Q: A cysteine sits in a strand at this site on shikimate kinase from Bacteroidota, facing a nanobody.

Target sequence: MASGKSWLGRNLARELGLDFYDLDAMVEEKTGKTISAIFDEEGEEKFREKEREALHSTAELDNCVIATGGGTPCFYDNMQWMNTQGITLFIDAPVELLVKRLLGNEKRPLVKGMDEQQLTRFIEEKLAERLPFYNQSHLCLQPDGHSDRHLEVLVDYLGRFI

Starting nanobody: QVQLQESGGGLVQAGGSLRLSCKASGIISSFNIVTWYRQAPGKERELVALILNNGITRTVDSVKGRFTISRDNVQNTVYLEMNNLKPEDTAVYYCNANKRNIGNEYWGQGTQVTVSS

Predicted structure:
Amino acid sequence: MASGKSWLGRNLARELGLDFYDLDAMVEEKTGKTISAIFDEEGEEKFREKEREALHSTAELDNCVIATGGGTPCFYDNMQWMNTQGITLFIDAPVELLVKRLLGNEKRPLVKGMDEQQLTRFIEEKLAERLPFYNQSHLCLQPDGHSDRHLEVLVDYLGRFI
Amino acid sequence: QVQLQESGGGLVQAGGSLRLSCKASGIISSFNIVTWYRQAPGKERELVALILNNGITRTVDSVKGRFTISRDNVQNTVYLEMNNLKPEDTAVYYCNANKRNIGNEYWGQGTQVTVSS
């Protein structure tokens, strides 16, 4: 969500000599529509169906890093399915860091009109809903707010499994 | 405080079998990933096999069909069954165990496996 997963995933793949895929980009390529257009024209349920289809198509891919959306693990059996296909990683960002990132990113219309307290409560509620799924991941990284240090830690750690 | 202890290494004739064990002292039930590595003289350490908390395993091609990794959750022990051993399997074998949070990992001191021709 505001965790920087696509940037981290892309650079992790580069450092490990792996291909990189962004699941949202895969849905957009397959449908010819932006994620926003799918939501507006077909609704979330249809987006989640397309997302699952794109997710399952990654079973044919090897030696890659796949960045998913924050909601991906929470629908269908997606988290369980991902755990059978590869190593899953949850980036467990502190709520305060997520609030800071969202307040600094005006391209995110979801948070329009929210002050810091409202945004904090919104993030806490969303995480509470999603944590039962995220906590099923094989690995967890608790970032300290320095994205290049997260990358360095992950490259060192995950490189041992390749 | 968790410590890993490998056992089961030794000298064996080519074609023989060994079973390595990786047992932790203290709190054992929290392993999410357990990995066997090996390091032959003059070579880099290499991954051999791993097992995830959900029971899914992976073995590298060079030992596929000969080595099997398994886990006994009651005894919190991970085994590496090594069959049809070859001289090129000669190495120090290391157990590595990871709890879910990255950076929370443990290594054993290694056990020597020597396969004579």

How do they meet?

A: All structures and binding changes here are computed, not measured. With each chain numbered sequentially, nanobody Arg100 and Ile102 in CDR3 form backbone hydrogen bonds with that cysteine, target Cys140. Nanobody Ile33, Leu47 and Leu50 gather around target Phe161, and nanobody Glu105 forms a salt bridge with target Arg160.

Q: What does the nanobody mutation pair I33V/I102N do?

A: The predicted effect is negative, so the start remains the current lead. Ile33 in CDR1 lay against target Leu139 and Phe161, and Ile102 against target Leu139, Cys140, Leu141 and Tyr157. This candidate has no reliable pose. Shrinking one side chain and making the other polar probably suits this oily surface poorly, though their effects cannot be separated.

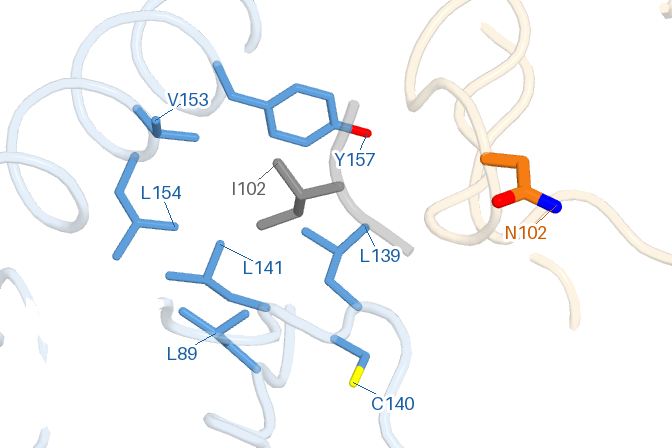
I102N laid onto the earlier pose near target Leu139, Leu141 and Tyr157, with the old side chain gray, the new one orange and target residues blue. These views use one predicted model apiece and draw its polar contacts as dashes; some don't hold up in repeat predictions, and the text doesn't count them.

Q: And V34L, in CDR1?

A: It has a positive predicted effect and becomes the current lead. Neither valine nor leucine makes a lasting contact with the target, so the contacts leave the gain unexplained.

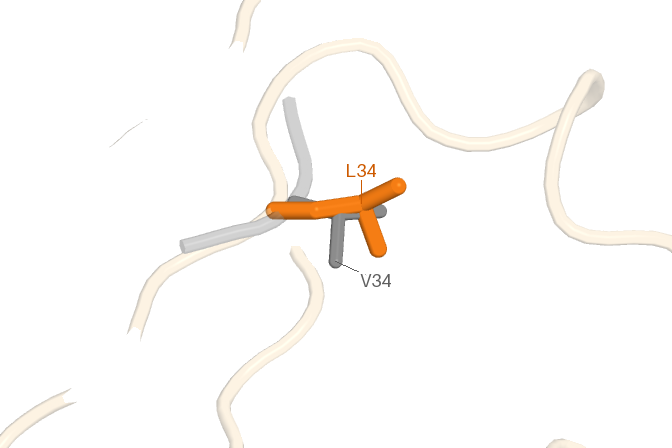
V34L, with no target residue near enough to draw.

Q: What about N32G?

A: The predicted effect is neutral, and the lead stands. Asn32 in CDR1 rests against target His138 and hydrogen-bonds to its backbone, whereas glycine only grazes it. Nanobody Asn98 also loses its bond to target Tyr157, while the contact with target Cys140 shifts from nanobody Ile102 to Asn101. The bond to His138 appears dispensable.

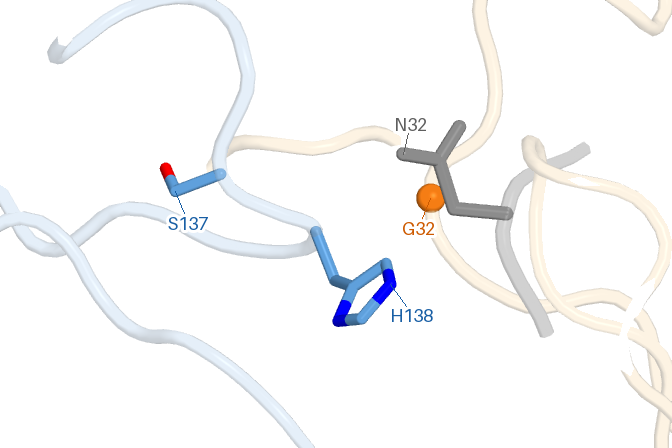
N32G beside target Ser137 and His138.

Q: How does N101R/G103E fare in CDR3?

A: Its predicted effect is positive, and both mutations are carried forward. Asn101 only brushed target Cys140 and Gln142; the longer arginine lies against both and hydrogen-bonds to Gln142. Position 103 makes no consistent contact before or after. Arginine's reach is a plausible explanation, but neighboring contacts also rearrange and neither mutation is tested alone.

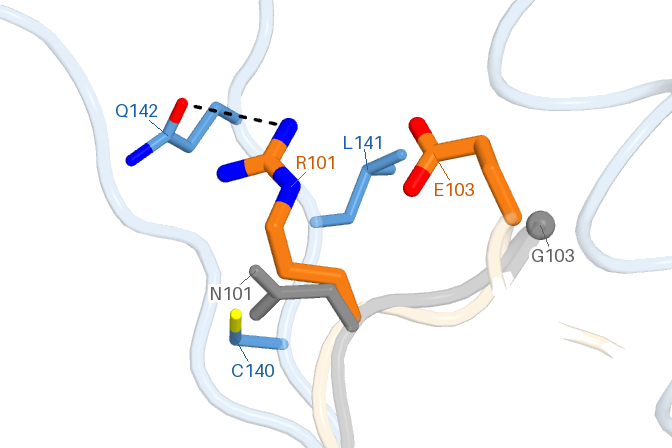
N101R/G103E near target Cys140, Leu141 and Gln142.

Q: What happens with K99P?

A: This candidate takes the lead with a positive predicted effect. Lys99 skimmed target Leu139, and proline makes no regular contact. However, nanobody Ile102 gains contacts with target Leu141 and Leu154, while nanobody Arg100 loses a bond to the backbone of target Asn135. Proline restricts the backbone, so it may hold CDR3 in a shape that seats Ile102 better.

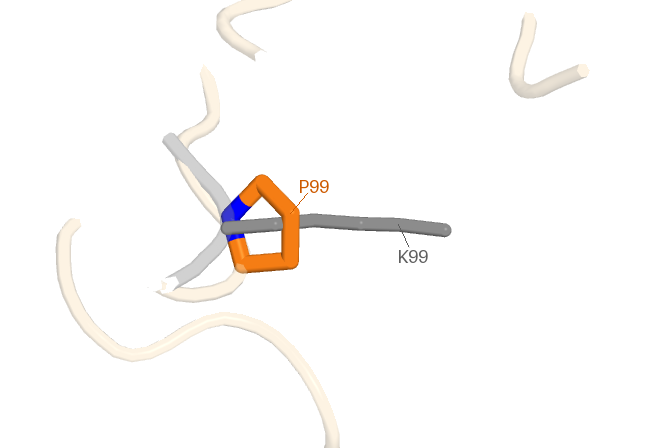
K99P, with no target residue close enough to show.

Q: And R101L/E105P?

A: The predicted effect is strongly negative, leaving the lead unchanged. Arg101 bonded to target Gln142, while Glu105 touched target Tyr157 and paired with target Arg160. Neither replacement side chain can make those polar interactions, and the model finds no dependable placement. Either mutation could be responsible.

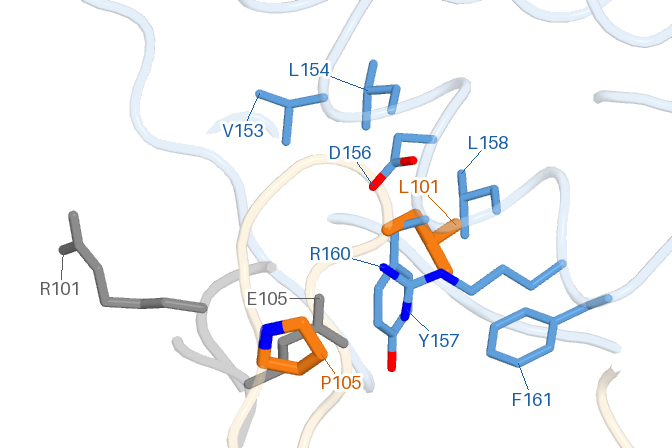
R101L/E105P laid onto the earlier pose, with target Tyr157, Arg160 and Phe161 among the residues drawn.

Q: What about R101N/E105L?

A: Again the predicted effect is strongly negative, and the candidate is dropped. Its pose is uncertain, and leucine has no charge to pair with target Arg160. Earlier designs docked with Asn101, which casts suspicion on the loss of Glu105, although giving up arginine's bond to target Gln142 may contribute.

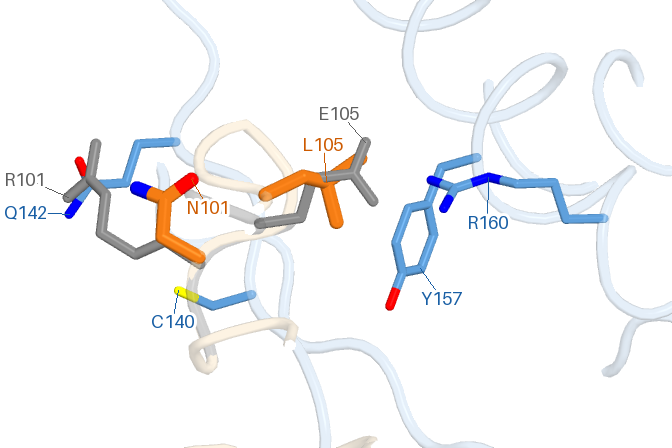
R101N/E105L with target Cys140, Gln142, Tyr157 and Arg160.

Q: How does R101K compare?

A: The predicted effect is neutral, so arginine stays. Lysine keeps the contact with target Cys140 but loses target Gln142, and nanobody Glu103 now touches target Val153. A long, positively charged side chain seems sufficient here, even without the hydrogen bond.

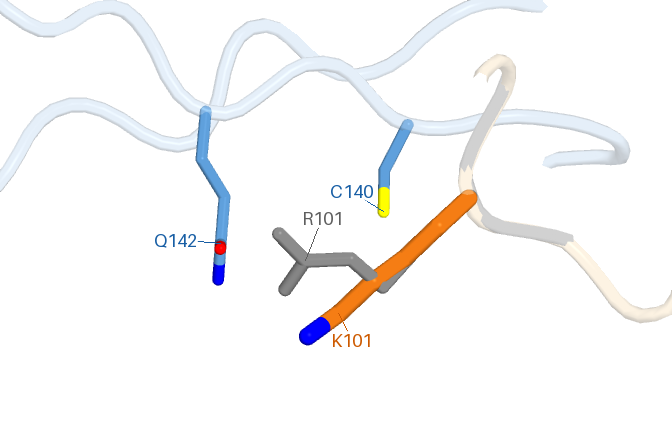
R101K beside target Cys140 and Gln142.

Q: What comes of I33P/E105Q?

A: A large negative predicted effect, so neither mutation is kept. Ile33 touched target Leu139 and Glu105 paired with target Arg160; now no trustworthy pose emerges. Glutamine keeps glutamate's size but lacks its charge, while proline may distort CDR1. Every candidate so far that replaces Glu105 fares badly, but each carries a second mutation.

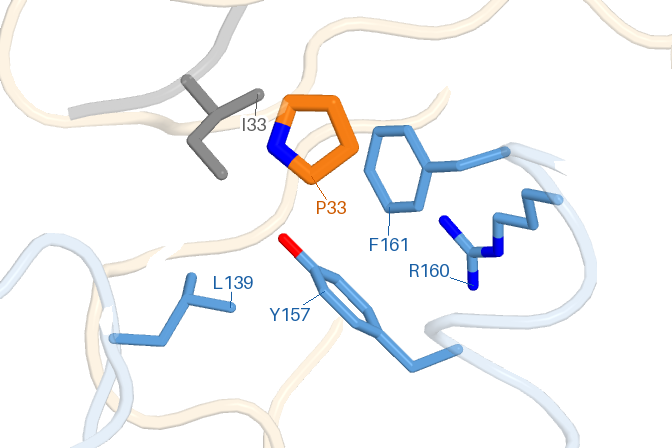
I33P near target Leu139, Tyr157, Arg160 and Phe161.

Q: And G55D/I56V, in CDR2?

A: The predicted effect is positive, making this the current lead. Position 55 has no stable target contact either way. Ile56 leaned on target Thr84, while the smaller valine only grazes target Asn83 and Thr84. These contacts do not explain the gain, and neither mutation can be credited alone.

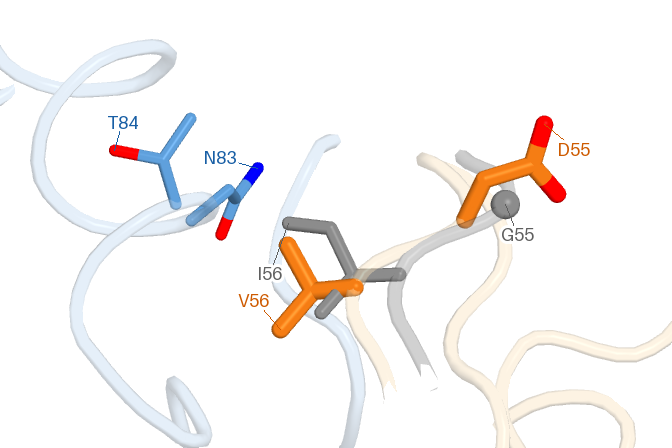
G55D/I56V near target Asn83 and Thr84.

Q: What does N32D do?

A: Its predicted effect is strongly negative, so Asn32 stays. Aspartate still touches target His138 but loses the bond to its backbone, and nanobody Ile102 loses contact with target Leu154. Glycine gave up the same bond without penalty, so the likelier problem is a negative charge close to a backbone carbonyl.

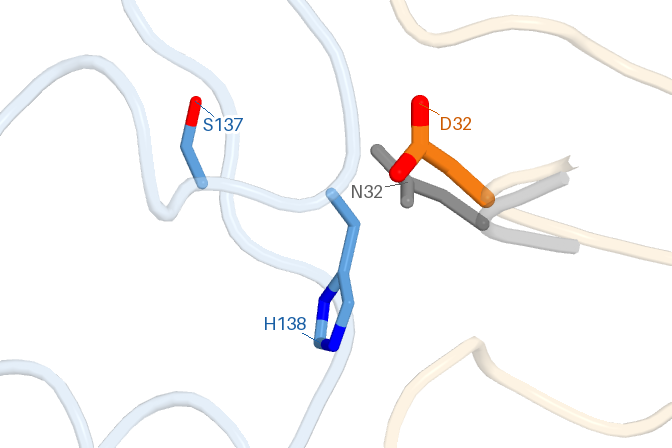
N32D beside target Ser137 and His138.

Q: What about L52T, in CDR2?

A: The predicted effect is neutral, and the lead holds. Threonine touches target His138 just as leucine does. Nanobody Ile33 gains target Ile87 and Phe161, but nanobody Ile102 loses target Leu141, and nanobody Asn54 trades its bond to target Asn83 for a simple contact. These shifts may cancel out.

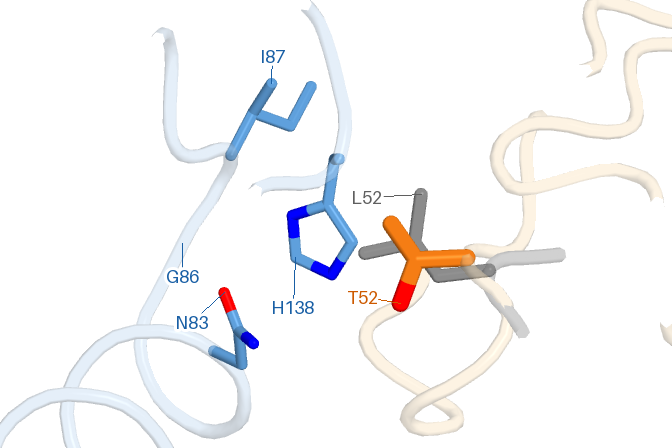
L52T with target Asn83, Gly86, Ile87 and His138.

Q: And L50W?

A: This is also predicted to be neutral and is not adopted. Leucine and tryptophan both sit against target Phe161, which nanobody Ile33 also reaches in this candidate. There seems to be room for a larger hydrophobic group, but no clear reward.

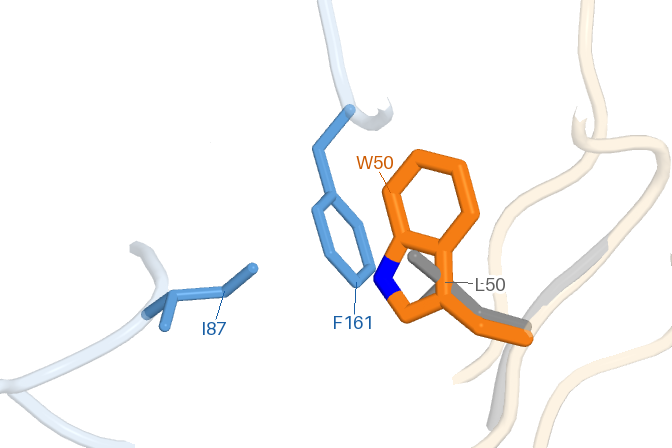
L50W near target Ile87 and Phe161.

Q: How does I102F fare?

A: The predicted effect is strongly negative, so isoleucine remains. Ile102 nestles among target Leu141, Leu154 and Tyr157 while its backbone bonds to target Cys140. With phenylalanine, the model cannot settle on a pose. The ring is hydrophobic too, so its bulk or flat shape probably fits this spot poorly.

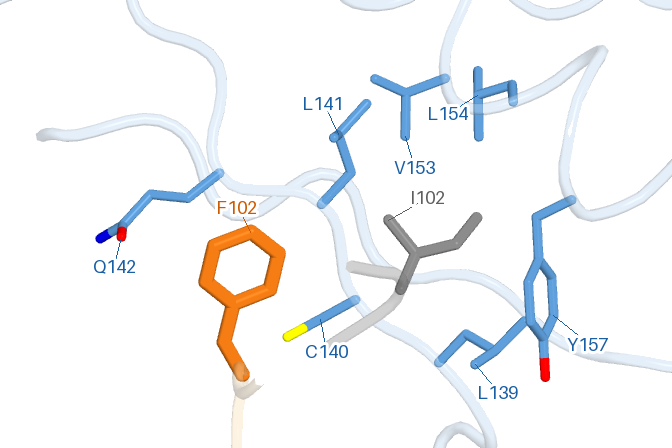
I102F laid onto the earlier pose among target Cys140, Leu141, Leu154 and Tyr157.

Q: What about L50D/L52M?

A: A large negative predicted effect leaves the lead in place. The leucines touched target Phe161 and His138 respectively, and the candidate has no convincing pose. A carboxylate against the phenylalanine ring is the likelier cause, since position 52 tolerated threonine, but methionine is not tested separately.

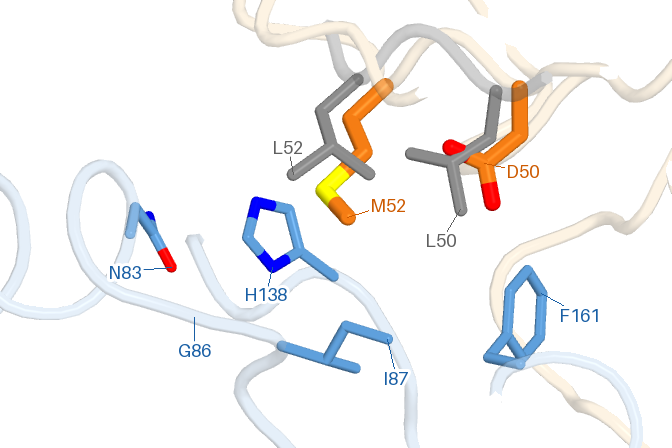
L50D/L52M with target Ile87, His138 and Phe161 among the residues drawn.

Q: And R101V?

A: The predicted effect is strongly negative, and Arg101 is retained. Valine touches target Gln142 but loses the hydrogen bond and the contact with target Cys140, while nanobody Ile102 loses target Leu154. Lysine managed without that bond, so valine's short, branched shape or missing charge is the more probable fault.

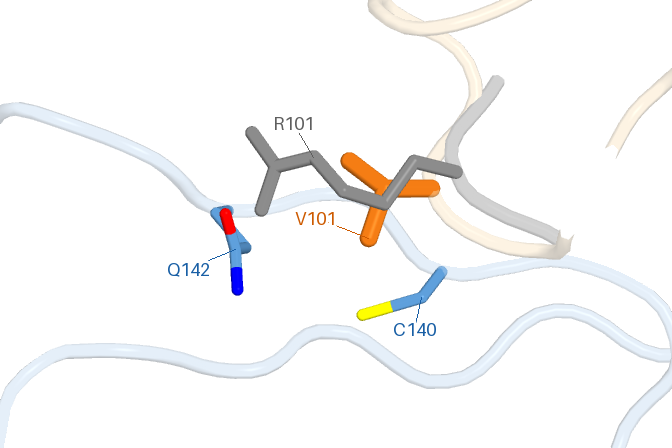
R101V beside target Cys140 and Gln142.

Q: Which design comes out best overall?

A: The one carrying V34L, G55D, I56V, K99P, N101R and G103E. It is predicted to bind far better than the start, with moderate confidence in the modelled interface.

Final nanobody: QVQLQESGGGLVQAGGSLRLSCKASGIISSFNILTWYRQAPGKERELVALILNNDVTRTVDSVKGRFTISRDNVQNTVYLEMNNLKPEDTAVYYCNANPRRIENEYWGQGTQVTVSS

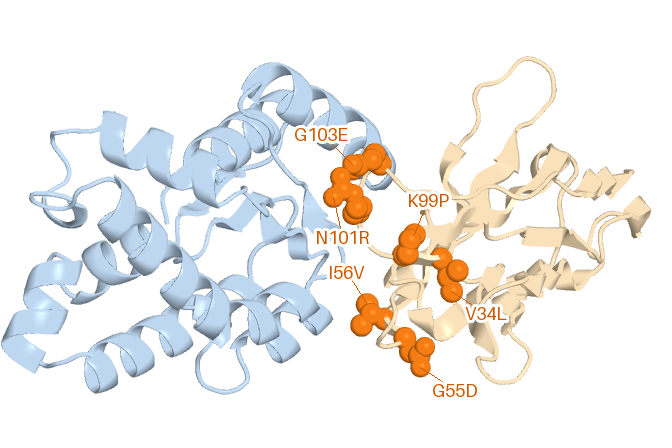
The final complex, with the target pale blue, the nanobody pale orange and side chains that differ from the start as orange spheres.

Q: What does this target want from a binder?

A: The predictions favor a CDR3 that pairs its backbone with target Cys140 through Arg100 and Ile102, with Arg100 also bonding to target Tyr134 and Ser137. In the nanobody, they favor proline at 99, a long basic side chain at 101 and isoleucine at 102, facing target Leu141, Leu154 and Tyr157. Glu105 opposite target Arg160 looks worth keeping, though it is never changed alone. Hydrophobic nanobody residues at 33, 47 and 50 cover target Leu139 and Phe161, and Leu34 helps without a direct contact.

The predictions disfavor aspartate at nanobody position 32, valine at 101 and phenylalanine at 102. Less certainly, because the evidence comes from paired mutations, they also argue against aspartate at 50, asparagine at 102 and removing the charge at 105.